Scientist: How does a small binder grip a helical surface where greasy side chains lie among charged ones? It has to cover the former without stranding the latter away from water or a partner.

The target is the flagellar protein FliJ from Asaia: MTHRLRCLATLAKIRERERLDAQTQLIAAQQLQDGKSASLTYATDVLAEERRIATAGNVTMETFRVWFPSGLEKVAYAREEYHNASAATETARLFALETAVTHKATETVFRRLEKERNDSHTRREQAELDELSLRKR

The starting design is an 80-residue minibinder: DDEEDDEEDMLLFMAIAASILNRVKRAKEAGLPTSHFKETRQLARQPASSIAKRNPKSKKIKRYFAFVDFLLEKALKIAK

A model of the two together, with the target as the first chain:
Amino acid sequence: MTHRLRCLATLAKIRERERLDAQTQLIAAQQLQDGKSASLTYATDVLAEERRIATAGNVTMETFRVWFPSGLEKVAYAREEYHNASAATETARLFALETAVTHKATETVFRRLEKERNDSHTRREQAELDELSLRKR
Amino acid sequence: DDEEDDEEDMLLFMAIAASILNRVKRAKEAGLPTSHFKETRQLARQPASSIAKRNPKSKKIKRYFAFVDFLLEKALKIAK
């Protein structure tokens, strides 16, 4: 019993470290995703503004036509980067859930075994006290 | 029996090492940071090493620890 509690205590330490690591990974992934979202918004806004200027009847329509494939490429690149960061964030959320579940499961088993040990010790102490009480009579 | 208890504990650390390896592989495939693995590896390796040291004549425990160390080393290489 005592050696099994030591092993579970070690496992609980490992599971808690894994849980903390997963939370750090999730925070980092969320921050990266937020940055990519901002970059996508910026690239999209630039494209929309250049289109607006070109359609306002200015001399700049031919300049817009030359630029437009580059503008589309920047939006496509920013969108792909955002999708990659979003997928990484979802994977990090899955890790955070998994590590929280396994940590809680390990804690639950440890608490149950600790209670069983404490209850067994209490029964032995009570039996020893009862034995002493009988002898005094 | 202390040797049988130590054998069971080493089997547990083999399962823990396999779980760590799987998590590092999944994190690497997802492009997530794996820089914290070094601490997790040490937390698992240290107790397994202690079991092996207190059973120097057990060929079975030595083989089990070698496998624990192999799994954790493989995880370290993936984490880089």

Colleague: Every structure and outcome here is a model prediction, so experiments might tell a different story.

Scientist: What about P to L at position 33? This binder loop residue rests against target Q25 and hydrogen-bonds to it through the backbone.

Colleague: Predicted binding is sharply reduced, and the mutant has no reliable placement on the target. Proline restricts the backbone, so it may hold the loop in a shape that leucine cannot maintain.

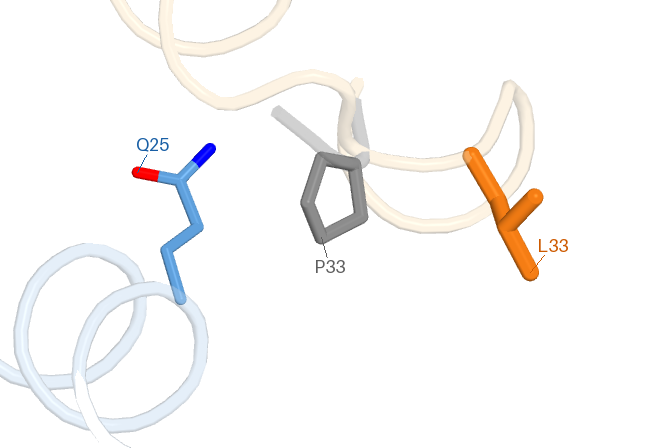
P to L at position 33 near target Q25, with the mutant overlaid on the earlier pose, the old side chain gray, the new one orange and target residues blue. Each close-up shows one of several predicted models, with close polar atoms joined by dashes; the description keeps to bonds found in a majority of the models.

Scientist: In the binder's second helix, L43 lies against target R17. What does L to H at position 43 do?

Colleague: It is computed to be strongly unfavorable. The pose becomes uncertain, so new contacts cannot be read, but a rigid polar ring may fit poorly where leucine lay along the arginine.

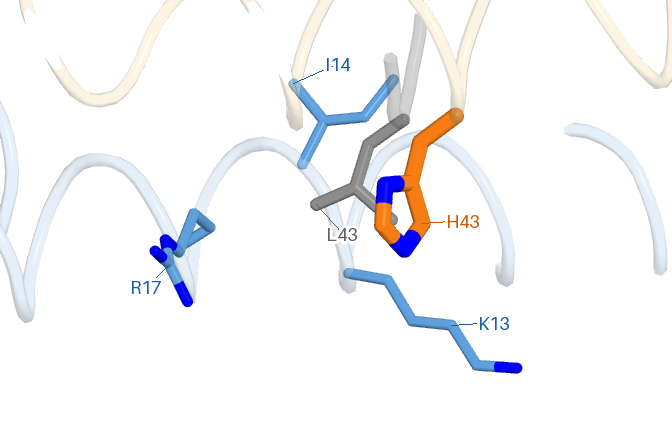
L to H at position 43, with target K13, I14 and R17.

Scientist: Binder E39 touches that same R17 and forms a salt bridge with it. And E to D at position 39?

Colleague: Predicted binding is reduced, again without a trustworthy pose. Aspartate keeps the charge but is one carbon shorter and less suited to helices, so reach or helix stability may suffer.

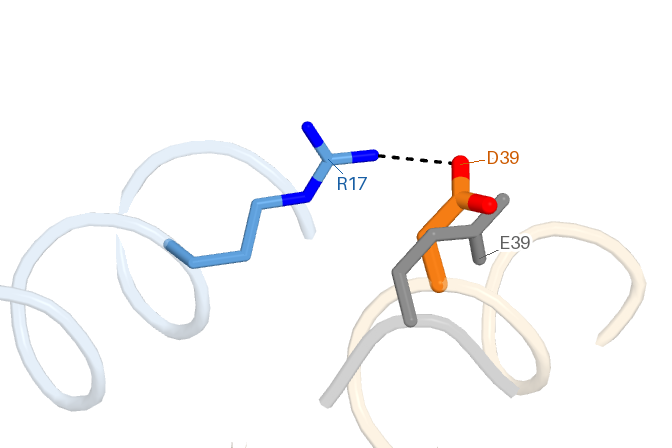
E to D at position 39, with target R17.

Scientist: In the first helix, I16 sits against target L11 and I14. How does I to L at position 16 fare?

Colleague: Predicted binding is greatly improved, and this mutant becomes the running best. Leucine touches the same two residues, but its neighbors adjust. Binder E8 now packs against target R4, L12 meets L11, and F13 moves from T10 to C7, while D5 and D9 lose their contacts with target H3. Leucine branches farther from the backbone, which probably lets the helix settle more comfortably on this hydrophobic patch.

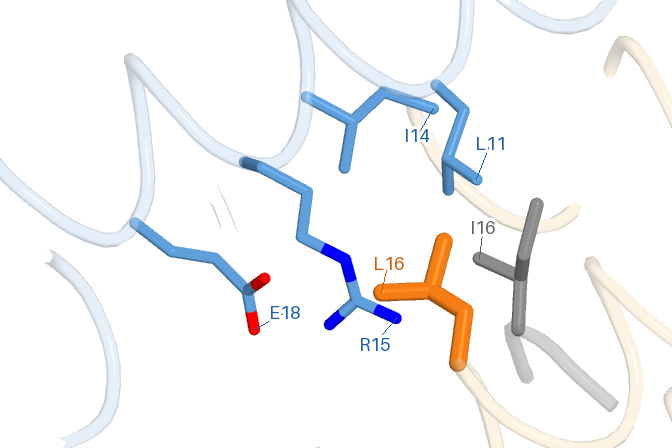
I to L at position 16, with target L11, I14, R15 and E18.

Scientist: Binder R41, in the second helix, has no lasting contact with the target. What about R to V at position 41?

Colleague: The replacement is computed to be favorable and joins L16 in the running best. Valine makes no steady contact either. Binder T40 gains a contact with target E18 and L32 loses one with F95, so the effect may be indirect, but the contacts do not really explain it.

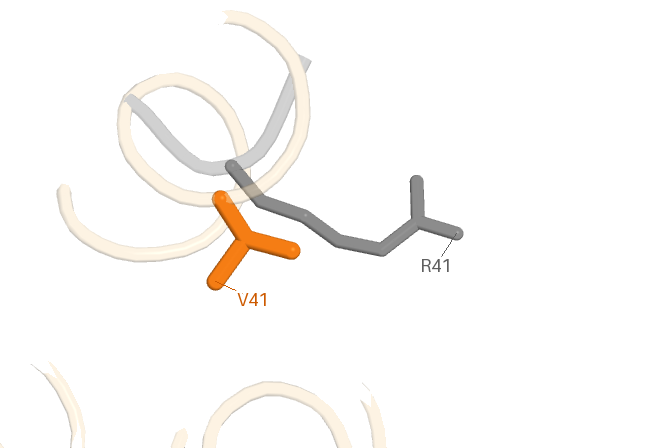
R to V at position 41, with no target residue close enough to show.

Scientist: In this running best, L43 rests on target I14. What happens with L to E at position 43?

Colleague: Predicted binding is essentially unchanged, so leucine stays. Glutamate still touches I14, and adds packing and a salt bridge with target R17. The new pairing may just offset the cost of taking a charge partly out of water. Its flexible chain may also fit where histidine's ring did not, though that mutant had a different parent.

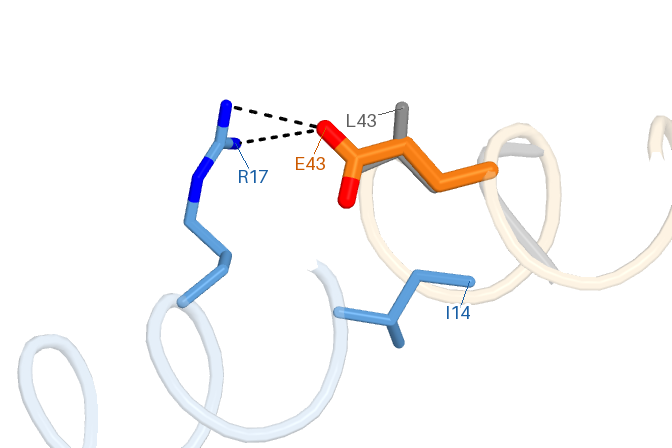
L to E at position 43, with target I14 and R17.

Scientist: Farther along, binder P47 contacts target T10. How about P to R at position 47?

Colleague: That is computed to be very unfavorable. Arginine still touches T10, but binder I51 loses target C7. A long, positive side chain may be awkward in place of a compact ring, particularly along an arginine-rich stretch of the target.

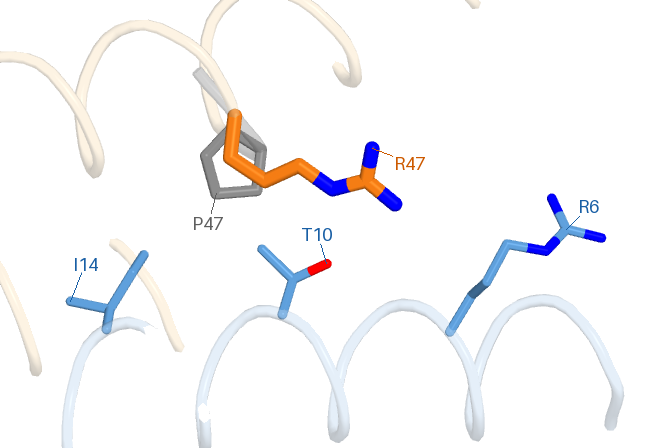
P to R at position 47, with target R6, T10 and I14.

Scientist: Binder S19 hydrogen-bonds to target R15. What comes of S to G at position 19?

Colleague: There is no appreciable change in predicted binding. Glycine has no steady target contact, suggesting that the hydrogen bond is worth little, perhaps because water can substitute for it.

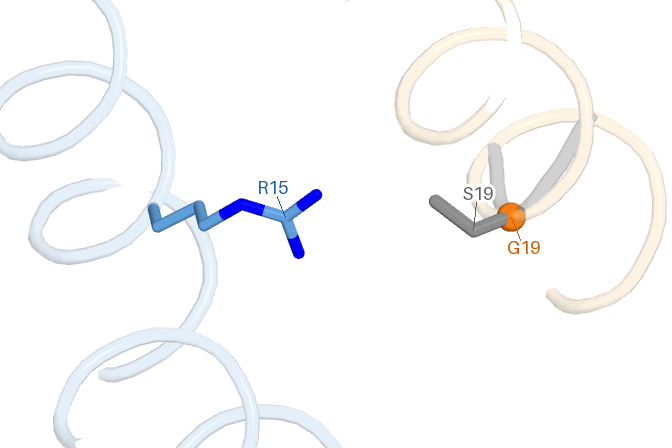
S to G at position 19, with target R15.

Scientist: And T to Q at position 40, where the binder's threonine leans on target E18?

Colleague: The mutant is computed to be about neutral and is not kept. Glutamine retains E18 and hydrogen-bonds to target D21, while binder L16 gains R15 and L43 gains R17. More contacts need not help, since a long polar side chain gives up water and freedom to make them.

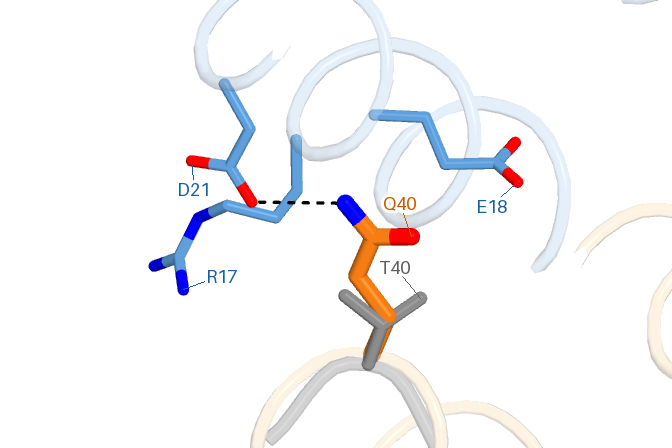
T to Q at position 40, with target R17, E18 and D21.

Scientist: The binder's N-terminal residue has no stable target contact. What does D to S at position 1 do?

Colleague: It leaves predicted binding about the same. Serine finds no partner either, so the charge on this tip seems to matter little.

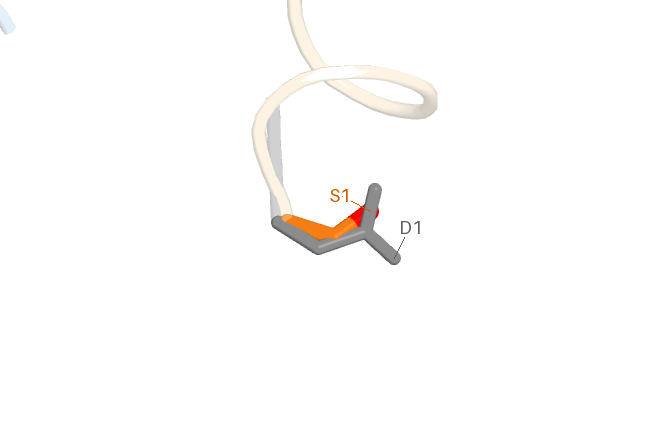
D to S at position 1, with no target residue within drawing range.

Scientist: Binder A15, in the first helix, also lacks a steady contact. What about A to D at position 15?

Colleague: Predicted binding is effectively unchanged, and alanine remains. Aspartate forms a salt bridge with target R15, but water probably competes for both charges, leaving little net benefit.

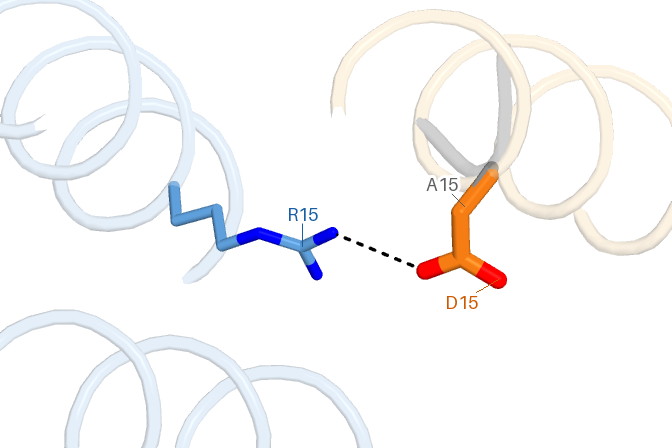
A to D at position 15, with target R15.

Scientist: In the second helix, R54 lies against target H3. How does R to S at position 54 turn out?

Colleague: It is computed to be roughly neutral. Serine has no steady contact, binder D5 loses its salt bridge to target R4, and I51 leaves C7. These contacts at the end of the site appear dispensable.

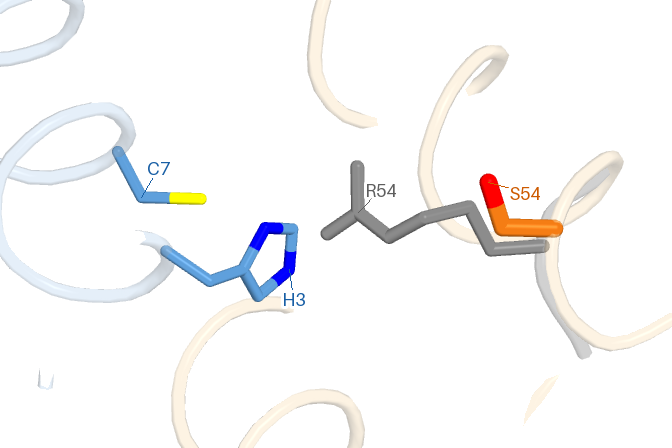
R to S at position 54, with target H3 and C7.

Scientist: Binder R26 packs against target F95 and pairs with E98. What follows from R to Q at position 26?

Colleague: Predicted binding is reduced. Glutamine keeps the F95 contact but cannot form the salt bridge. That pair probably matters, and arginine suits the spot because it can lie against an aromatic ring while presenting its charge to an acid.

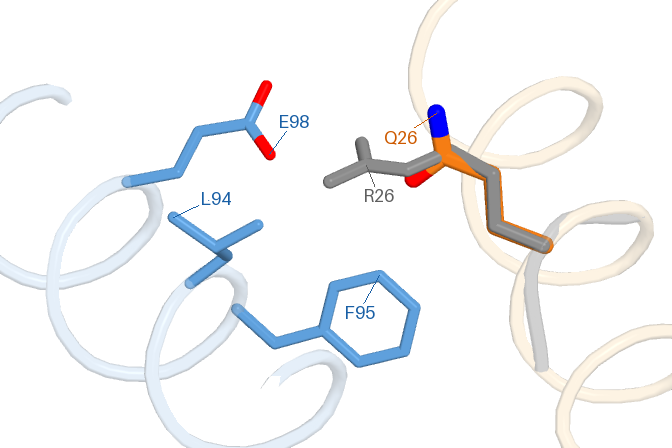
R to Q at position 26, with target L94, F95 and E98.

Scientist: Next door, binder A27 also touches target F95. And A to I at position 27?

Colleague: The computed effect is heavily unfavorable. Isoleucine contacts both F95 and target Q25, but binder L12 loses L11, L32 loses T91 and I51 loses C7. Such scattered losses suggest that the extra bulk props the binder away from the surface.

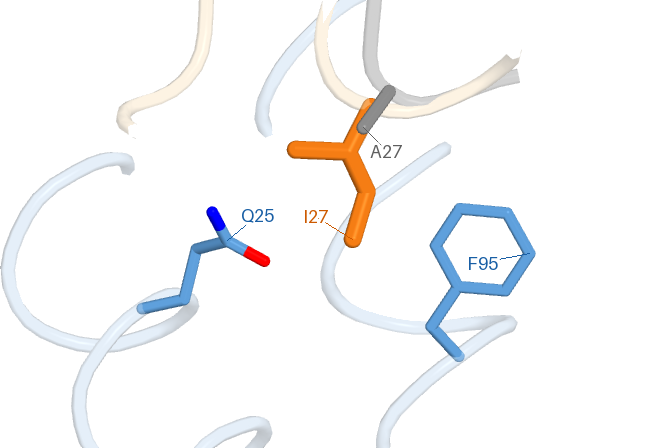
A to I at position 27, with target Q25 and F95.

Scientist: Returning to the arginine that rests on target H3, what about R to N at position 54?

Colleague: Predicted binding is about unchanged. Asparagine only grazes H3, and binder I51 again loses target C7. As with serine, this position seems to need neither length nor charge.

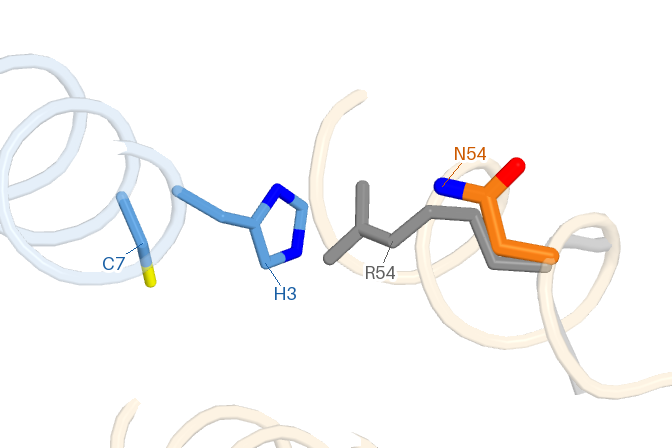
R to N at position 54, with target H3 and C7.

Scientist: Binder A44, in the second helix, just brushes target I14. What does A to S at position 44 do?

Colleague: It makes little difference to predicted binding. Serine brushes I14 in the same way, and is presumably small enough for the available space.

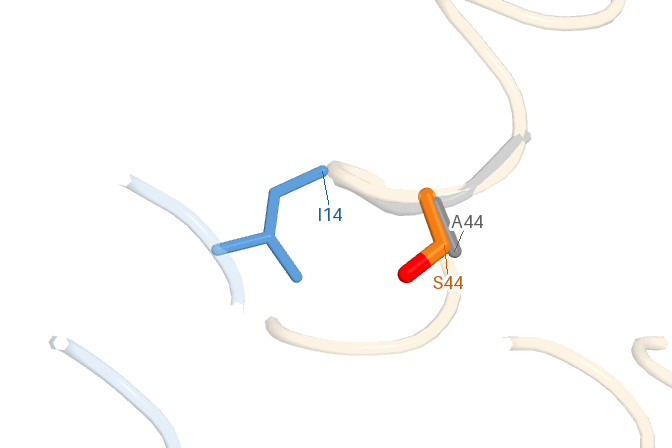
A to S at position 44, with target I14.

Scientist: And A to M at position 44, starting from that same light contact?

Colleague: Here predicted binding is markedly reduced. Methionine packs against target I14 and binder L43 gains R17, but F13 loses target L11, R23 loses T99 and L32 loses A88. Given that serine is tolerated, size is the likely problem, with the longer side chain disturbing the fit elsewhere.

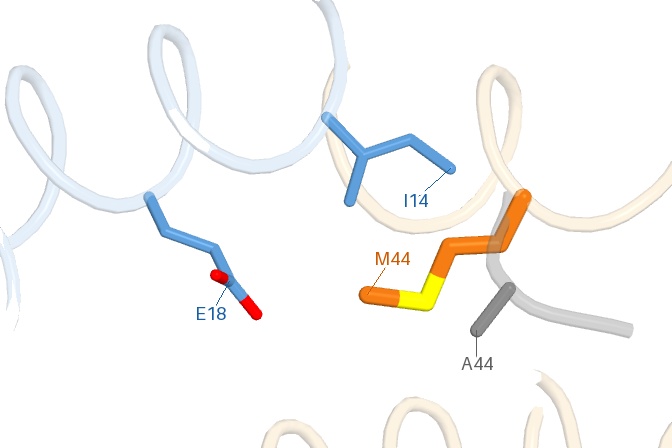
A to M at position 44, with target I14 and E18.

Scientist: Binder L16 sits on target L11 and I14. How does L to V at position 16 compare?

Colleague: It is computed to be unfavorable. Valine only skims L11, I14 and R15, although binder L32 gains target F95 and L43 gains R17. Valine is shorter and, like isoleucine, branches beside the backbone, so leucine's reach and shape seem to suit this patch best of the three.

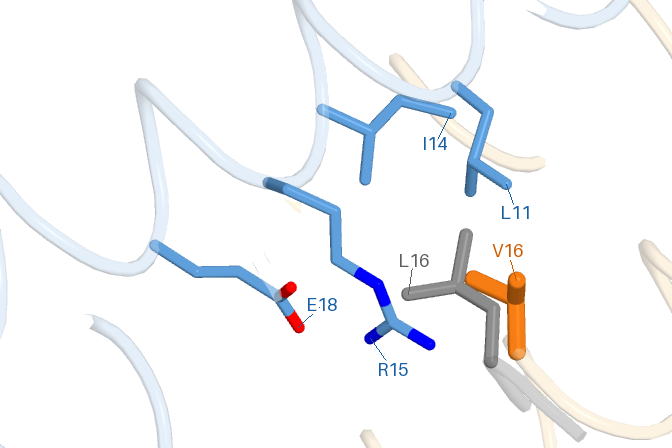
L to V at position 16, with target L11, I14, R15 and E18.

Scientist: Binder R23 forms a salt bridge with target E18 and touches F95 and T99, while lying near the positive R15. What about R to I at position 23?

Colleague: Predicted binding is reduced. Isoleucine touches E18 and F95, but the salt bridge and T99 contact go. Binder R26 also loses E98, A27 loses F95 and I51 loses C7, against gains for L16 with R15, S19 with E18 and H36 with T24. Arginine's network seems to outweigh any repulsion from target R15.

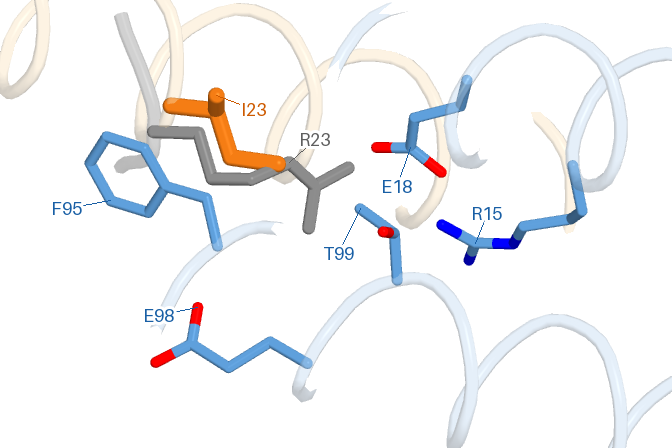
R to I at position 23, with target R15, E18, F95, E98 and T99.

Scientist: Which design comes out best overall?

Colleague: The one carrying I to L at position 16 and R to V at position 41. Its predicted binding is greatly improved over the start, and its interface is modelled with confidence.

Its sequence is: DDEEDDEEDMLLFMALAASILNRVKRAKEAGLPTSHFKETVQLARQPASSIAKRNPKSKKIKRYFAFVDFLLEKALKIAK

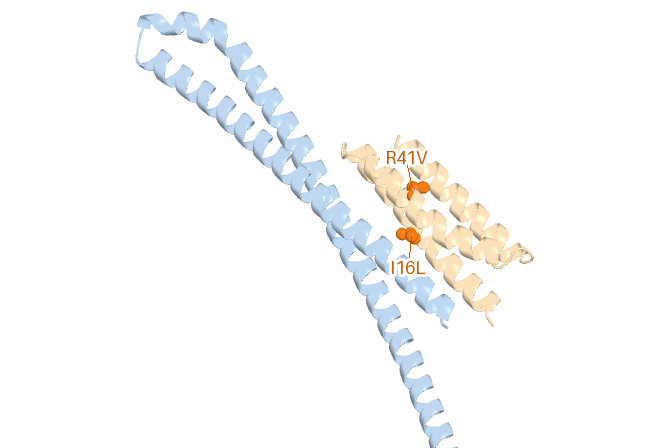
The whole final complex, with the target pale blue, the binder pale orange and side chains that differ from the start as orange spheres.

Scientist: So what does this target want from a binder?

Colleague: The predictions favor hydrophobic cover for target C7, L11 and I14, with leucine at binder position 16 supported by L12 and F13. Around target F95, they favor arginines at 23 and 26, paired with target E18 and E98, while binder L32 covers A88, T91 and A92. They prefer proline at 33 by target Q25 and glutamate at 39 by R17, though the alternatives there have uncertain poses. Position 43 accepts leucine or glutamate, and valine is preferred to arginine at 41 for unclear reasons.

They also favor keeping binder positions 27, 44 and 47 compact. Extra polar contacts from 15 or 40 bring no clear computed gain, and 1, 19 and 54 tolerate the replacements tried. The things to avoid are bulk at the close approaches, histidine at 43, shortening the side chains at 16 or 39, and removing the charge at 23 or 26.